An acidic protein surface poses a chemical problem: its carboxylates are well solvated, so a binder that covers them must replace the water it removes while also fitting any nonpolar side chains between them. The target here, a DUF2262 domain-containing protein from Capnocytophaga, presented such a site, built mostly of β-strands. The binder was a nanobody (VHH), and each chain is numbered sequentially. All structures and binding effects described here were predicted by a model, and none was measured.

Target sequence: MKTITSNDLKNNQATILFNENPLTLVLEPDGEPLENTLKLTNSLIPRLNEMDGKAKKYLAKECLDTYNNKIRGEDKARLDLHSFENQLVLDEISFVGDDFMLFFYKGILEDFTWMASSSDGENFDEFDILT

Starting nanobody: QVQLQESGGGLVQPGGSLRLSCSASGSGFRLRIMGWYRQALGKQRELVANIDSAGSTNYIDSVKGRFTISRDNAKNMVYLQMNSLKPEDTAVYFCNAGLGYGRYANEGSNYWGQGTQVTVSS

This is the structural model for those sequences.
């Protein structure tokens, strides 16, 4: 994947293809110079496949029971860890300051967005379920 | 996930002051828009004030000049200093955390504390 430069951005955003789907990169400097947020973004790009896999496993671990027992209702099939992971499609990554990465996933349920965040560029330790 | 714990409520006479505190769990406090809401008996919960991670604040008109919201990102704390309290300020005050970044920031992600009672009695 190519290095993202400031010339690739419109409103601090860029769209790339990832696994044949559009992926929006959103840069939110949060008081840092934009170049620091670009450095964070470019540090992720060569590891995107690895981090996508980590985020999906994290979300399945944290959210599967809630989906099966509270969210899906009786109209939707139960999932296991693997099928939960496989239905997630990475839609956006928001890069905040020089350290936070927020991965936003679509899939599983039409009106839901599943978010995992990392503060260290290695591990995911926070999630949200957005409707 | 974020867990929120309020403190600092109590009984105070009109004209008095209270300082509410809210502690937040998790590594993502900097990602949150933090807020104080209140709910008086028989009324809907209403925004009082909020503050984003950069320190930008918003207040409802009835509290402007009397209440000050602030945050300490190093301690994962948000505060509400309430001065010149009136009986109309009597309510349960709730700490709130939302998501402040990304294209989905305004979509449904809200965490609430258990609330702390503020009573301003004449």
């Amino acid at each position: 994947m190519k290095t993202i430069t400031s010339n690739d951005l419109k409103n601090n955003q860029a769209t790339i293809l990832f696994n044949e789907n559009p992926l929006t990169l959103v840069l939110e400097p949060d008081g840092e110079p934009l170049e620091n947020t670009l450095k964070l973004t470019n540090s992720l790009i060569p590891r995107l496949n690895e981090m996508d896999g980590k985020a999906k496993k994290y979300l399945a671990k944290e959210c599967l029971d809630t989906y099966n027992n509270k969210i899906r209702g009786e109209d939707k099939a139960r999932l296991d860890l693997h099928s939960f992971e496989n239905q997630l499609v990475l839609d956006e990554i928001s890069f905040v300051g020089d350290d936070f990465m927020l991965f936003f996933y679509k899939g599983i349920l039409e009106d839901f967005t599943w978010m995992a965040s990392s503060s260290d560029g290695e591990n995911f330790d926070e999630f949200d379920i957005l409707t | 996930q974020v867990q929120l714990q309020e403190s600092g409520g109590g009984l105070v006479q009109p004209g008095g002051s209270l300082r509410l505190s809210c502690s937040a769990s998790g590594s993502g406090f900097r990602l949150r828009i933090m807020g104080w809401y209140r709910q008086a008996l028989g009324k809907q919960r209403e925004l009082v004030a909020n503050i984003d991670s950069a320190g930008s604040t918003n207040y409802i008109d009835s509290v402007k000049g009397r209440f000050t919201i602030s945050r300490d990102n190093a301690k994962n704390m948000v505060y509400l200093q309430m001065n010149s309290l009136k009986p109309e300020d009597t309510a349960v005050y709730f700490c709130n955390a939302g998501l402040g970044y990304g294209r989905y920031a305004n979509e449904g992600s809200n965490y609430w504390g258990q609330g702390t009672q503020v009573t301003v009695s004449s």

Substitutions always refer to the binder. Each variant was built on, and compared with, the current lead, initially the starting design.

## Variant 1: S109→T

S109, in CDR3, lay against target L130. With S109→T, the design ranked about the same. Threonine hydrogen-bonded to the backbone of target I129 instead, and binder Q1 gained a backbone hydrogen bond to target D128. The exchange appeared to be an even one, and serine stayed.

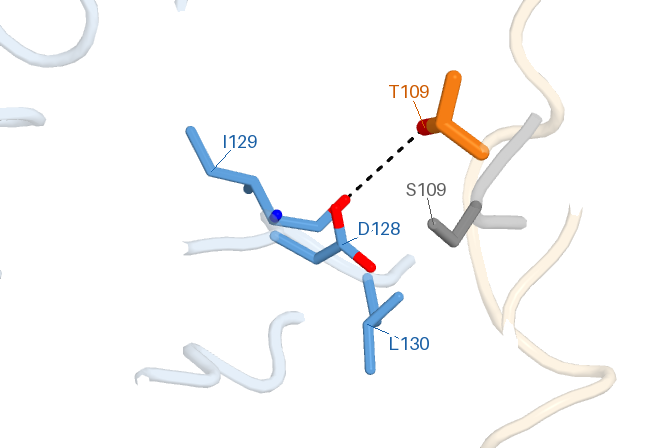
S109→T near target D128, I129 and L130, with the old side chain gray, the new one orange and target residues blue. The close-ups each come from a single predicted structure, whose polar contacts are dashed; the text follows the consensus of the predictions, so the two can differ.

## Variant 2: S27→L + G102→A

S27, in CDR1, hydrogen-bonded to target D125 and, through its backbone, to E126. The backbone of G102, in CDR3, bonded to target E28. S27→L + G102→A ranked far worse, and the model could not place the binder reliably. Leucine may have suited the acidic surroundings poorly, or alanine may have strained CDR3, but the effects could not be separated.

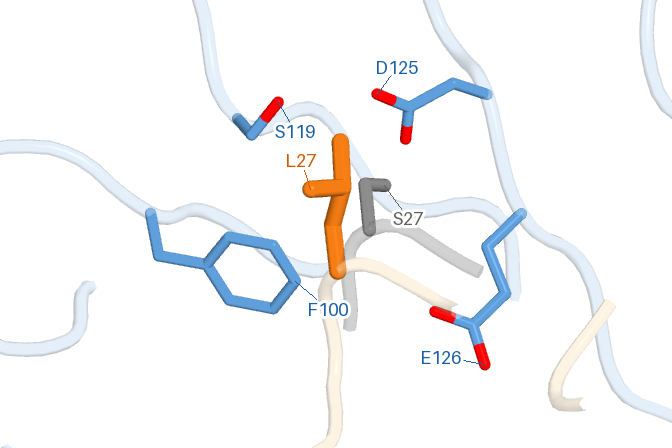
S27→L with target F100, S119, D125 and E126.

## Variant 3: Y101→G

The CDR3 residue Y101 rested against target E28, D30 and V96 and hydrogen-bonded to D30. Y101→G was predicted to weaken binding greatly. The binder shifted, leaving glycine only grazing target L130, while binder Q1 and R30 lost their hold on target F127 and F100, respectively. The ring had probably helped to seat the whole nanobody.

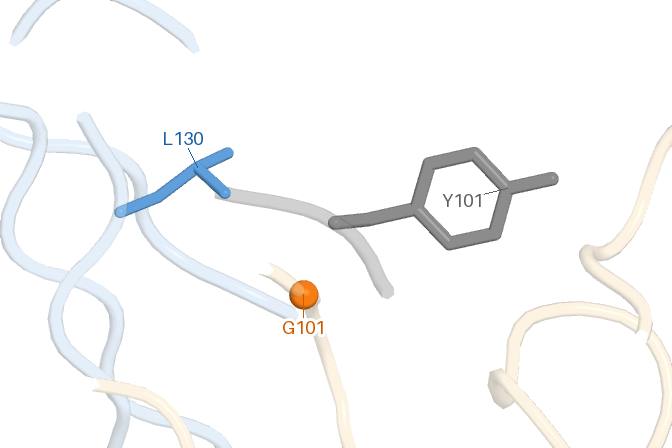
Y101→G near target L130, with the old binder overlaid on the new pose.

## Variant 4: R103→Y + G108→Y

In CDR3, R103 formed salt bridges with target D91 and E92 and lay along T24 and V26, whereas G108 had no steady partner. R103→Y + G108→Y was predicted to bind far worse. The nanobody docked differently, with Y103 against target T66, I71 and I129, and Y108 brushing target E62 and F127. Losing the positive charge was a plausible cause, although the added bulk at 108 could also have mattered.

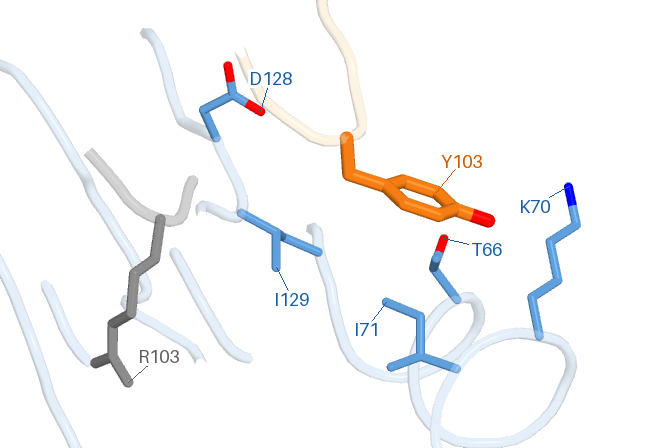
R103→Y with target T66, K70, I71, D128 and I129, the old binder overlaid on the new pose.

## Variant 5: Y101→F

Y101→F removed only the hydroxyl that bonded to target D30. This variant ranked better and became the current lead. Phenylalanine kept the contacts with target E28, D30 and V96, and target E126 now bonded to the backbone of binder G28 rather than Q1. Because binder R30 and S53 already engaged target D30, the hydroxyl may have cost more to desolvate than its bond returned.

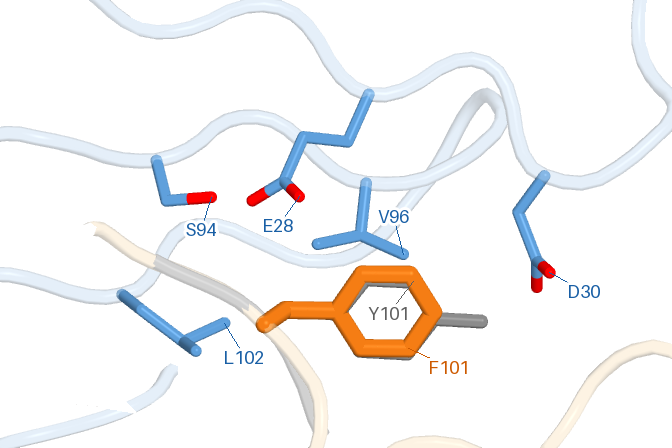
Y101→F among target E28, D30, S94, V96 and L102.

## Variant 6: G102→V + Y104→F

G102 made its backbone bond to target E28, while Y104, also in CDR3, hydrogen-bonded to target D91 and touched E92, F104 and T113. The pair G102→V + Y104→F ranked far worse. In a different binding mode, valine skimmed target I129 to T131, and the new phenylalanine met target I71, F112, I129 and T131. Either a branched side chain in the loop or the missing hydroxyl could have undone the original fit.

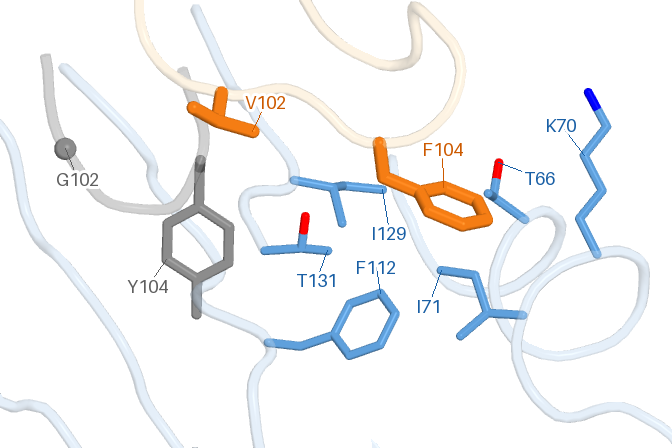
G102→V + Y104→F with target T66, K70, I71, F112, I129 and T131, the old binder overlaid on the new pose.

## Variant 7: S109→T

S109 still touched target L130 when S109→T was tested in the F101 background. Predicted binding was essentially unchanged. Threonine again bonded to the backbone of target I129, and binder Y104 added contact with target D91. Either small hydroxyl side chain seemed acceptable, and serine remained.

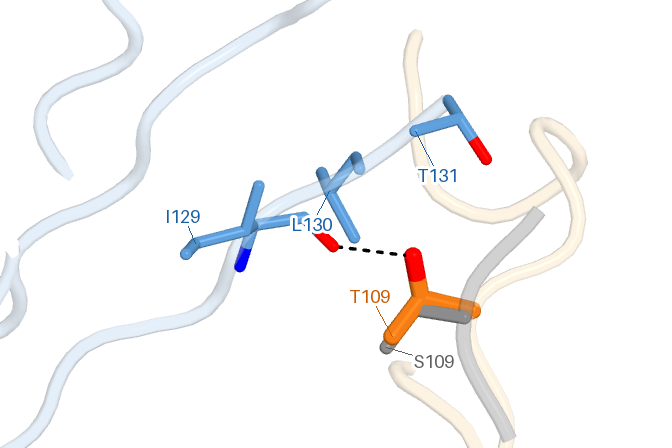
S109→T beside target I129, L130 and T131.

## Variant 8: Y111→F

Y111, at the end of CDR3, leaned on target D128 and hydrogen-bonded to it. Y111→F ranked level with the current lead and was not adopted. The ring stayed against target D128 without the bond, and binder Q1 lost its backbone pairing with target F127. This hydroxyl apparently contributed little net benefit.

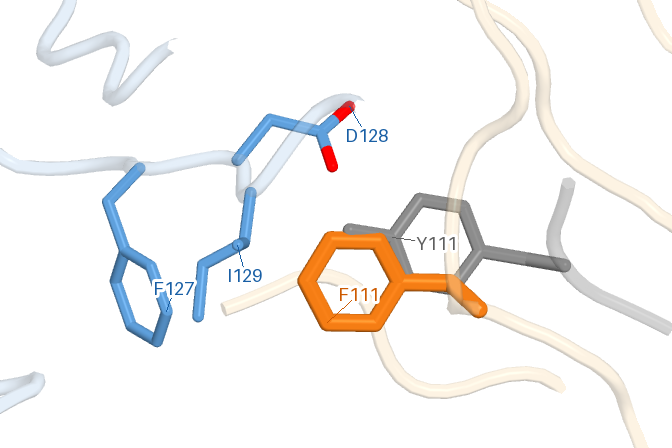
Y111→F beside target F127, D128 and I129.

## Variant 9: G28→Y + F101→R

G28, in CDR1, made a backbone bond to target E126, and F101 covered target E28, D30 and V96. Together, G28→Y + F101→R were predicted to weaken binding sharply. Y28 reached target F100 and L102, and R101 formed salt bridges with target E28 and D30. However, binder L31 lost target L102, and binder R103 lost target T24 and its backbone bond to E92. The new contacts seemed to come at the expense of established ones, though neither substitution could be blamed alone.

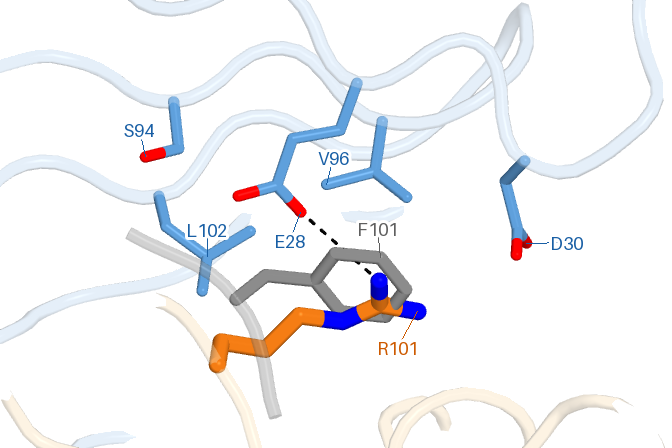
F101→R among target E28, D30, S94, V96 and L102.

## Variant 10: G26→S + S27→N

In CDR1, G26 only brushed target E126, while S27 bonded to target D125 and E126. G26→S + S27→N was predicted to strengthen binding, and both were carried forward. S26 hydrogen-bonded to target E126. N27 lay against target D125, bonded to its backbone and kept the backbone link to E126. Binder Q1 and Y111 also gained bonds to the target backbone, although Q1 lost its pairing with target F127. Neutral hydrogen-bond donors plausibly suited this acidic strand, but the credit belonged to the pair.

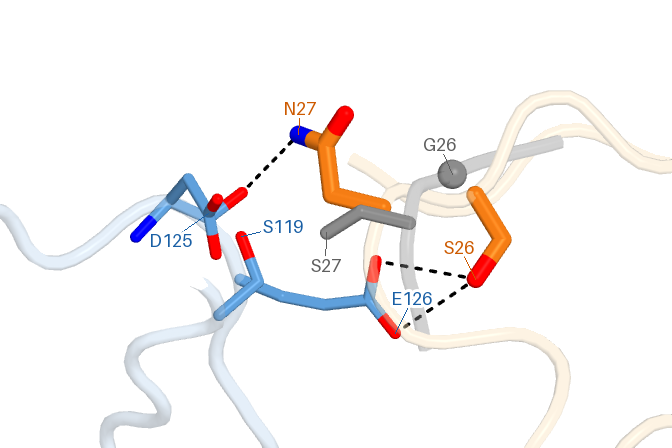
G26→S + S27→N with target S119, D125 and E126.

## Variant 11: R30→K

R30, in CDR1, formed salt bridges with target D30 and D99 and lay against F100. Although R30→K preserved the charge, it ranked far worse. Lysine retained target D30 and F100 and touched V96, but lost D99, and the contacts of binder Q1 rearranged. Arginine's broad guanidinium group could probably span both carboxylates in a way that lysine's compact ammonium group could not.

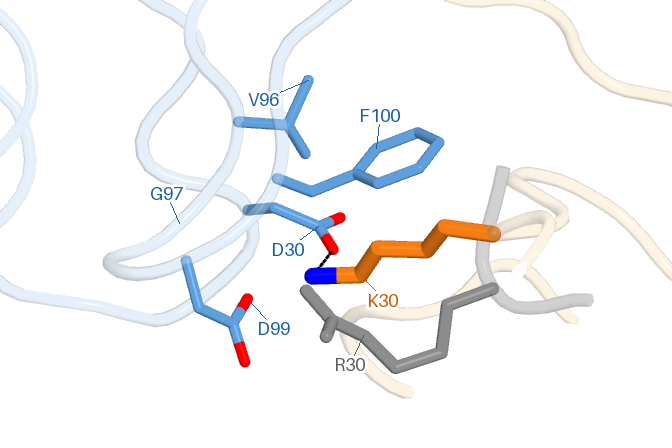
R30→K with target D30, V96, G97, D99 and F100.

## Variant 12: G108→T

G108 made no lasting contact with the target. G108→T left the ranking about where it was, so glycine stayed. Threonine made only glancing contact with target I129 to T131, while binder E107 lost a backbone bond to target T131 and binder S109 left target L130. This edge of the interface seemed to matter little.

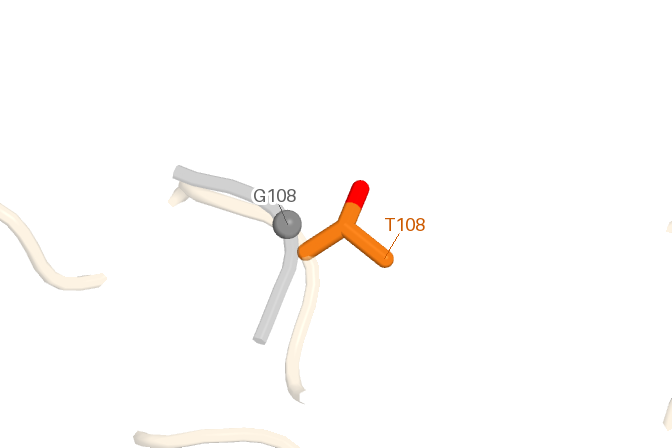
G108→T, with no target residue close enough to be drawn.

## Variant 13: F101→Y

F101→Y restored the hydroxyl to the ring lying over target E28, D30 and V96. The result was predicted to bind far worse. Tyrosine regained the bond to target D30 and also touched L102, but binder L99 lost target M115, and Q1 traded contacts with target D125 and E126 for F127. Accommodating the hydroxyl may have disturbed the wider fit.

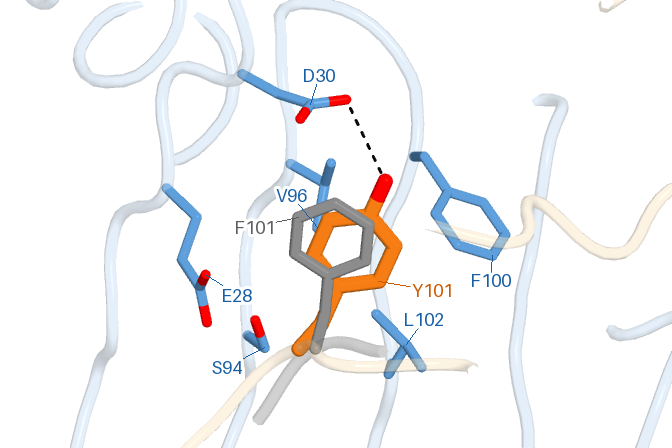
F101→Y among target E28, D30, S94, V96, F100 and L102.

## Variant 14: G28→P + G102→T

The backbones of G28 and G102 bonded to target E126 and E28, respectively. G28→P + G102→T ranked far worse, and no dependable binding mode emerged. Proline lacks a backbone NH and threonine restricts backbone angles, so either could have disrupted its loop.

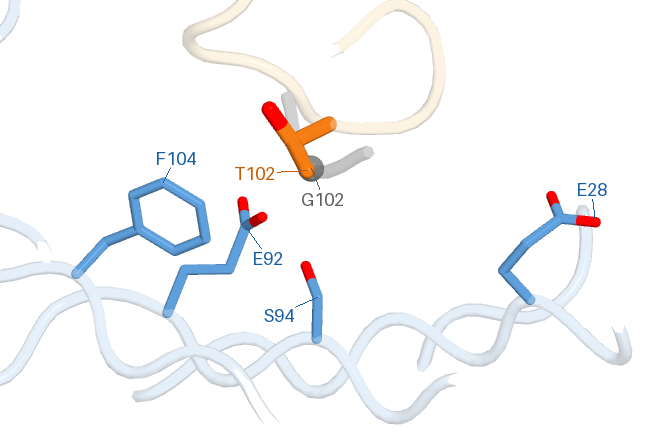
G102→T with target E28, E92, S94 and F104.

## Variant 15: N27→Q

N27 touched target D125, bonded to its backbone and made a backbone bond to E126. Lengthened by a methylene, the N27→Q variant ranked better and became the current lead. Glutamine kept the contact with target D125 and the bond to E126 but lost the bond to the D125 backbone. Binder Q1 and E107 also lost interactions, so the contacts did not explain the gain.

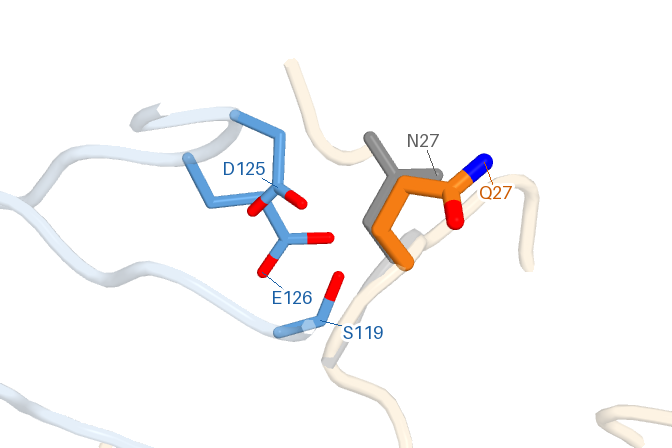
N27→Q with target S119, D125 and E126.

## Variant 16: G28→Q

G28 held target E126 through its backbone alone. G28→Q was predicted to bind worse and was not kept. Glutamine preserved that bond, touched target F100 and added hydrogen bonds to target S117 and D125. The contacts did not account for the decline, although the loop may have favored a conformation most accessible to glycine.

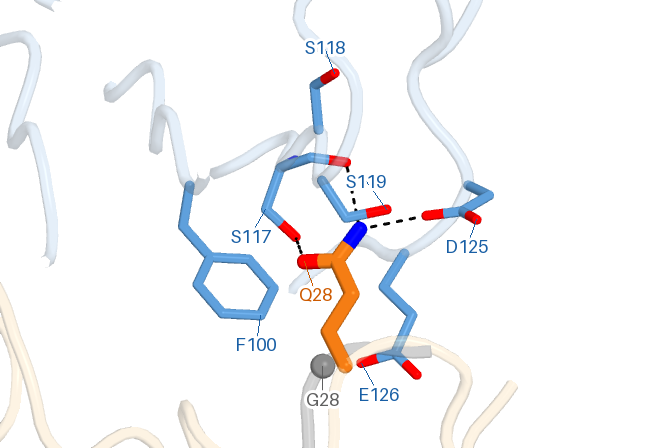
G28→Q with target F100, S117, S118, S119, D125 and E126.

## Variant 17: F101→Y

With Q27 in place, F101→Y again altered the ring contacting target E28, D30 and V96. It ranked worse, and phenylalanine stayed. Tyrosine kept those contacts and bonded to target D30, supporting the inference that this hydroxyl cost more than it returned.

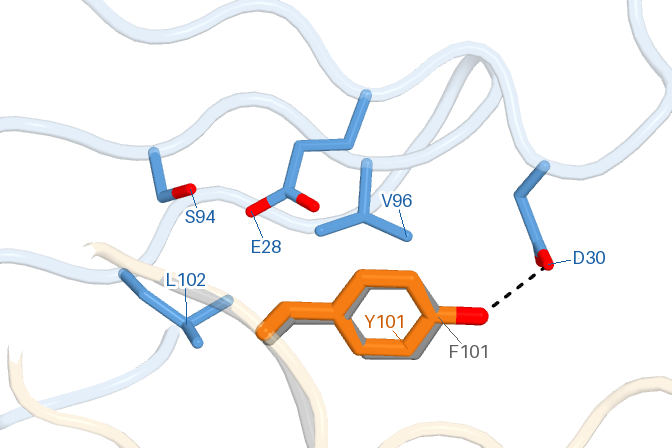
F101→Y among target E28, D30, S94, V96 and L102.

## What the predictions favored

Variant 15 was the best design overall. It carried G26→S + S27→Q + Y101→F, ranked far better than the starting nanobody and had a confidently predicted interface.

Final nanobody: QVQLQESGGGLVQPGGSLRLSCSASSQGFRLRIMGWYRQALGKQRELVANIDSAGSTNYIDSVKGRFTISRDNAKNMVYLQMNSLKPEDTAVYFCNAGLGFGRYANEGSNYWGQGTQVTVSS

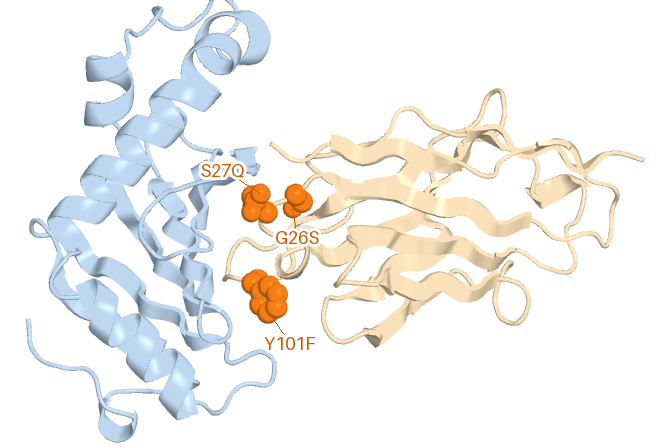
The final complex, with the target pale blue, the binder pale orange and side chains that differ from the start shown as orange spheres.

The predictions favored a plain aromatic ring at binder position 101, over target E28, D30 and V96, and arginine at binder position 30, spanning target D30 and D99. Along target D125 and E126, they favored the neutral polar pair S26 and Q27, followed by glycine at 28. Binder L31 and L99 covered the nonpolar patch of target F100, L102, F104 and M115, and binder R32 paired with target E126 and D128, although none of these binder residues was varied.

Binder G102, R103 and Y104 held the region of target E28, D91 and E92. Every variant that altered them ranked far worse, but always with a second substitution present, so the case for keeping each was less certain. Binder positions 108, 109 and 111 tolerated modest changes without benefit.

The predictions argued against lysine at binder position 30, tyrosine or glycine at 101, and replacing the glycines at 28 and, more tentatively, 102. Even on this acidic surface, an added hydrogen bond or salt bridge was no guarantee of stronger predicted binding.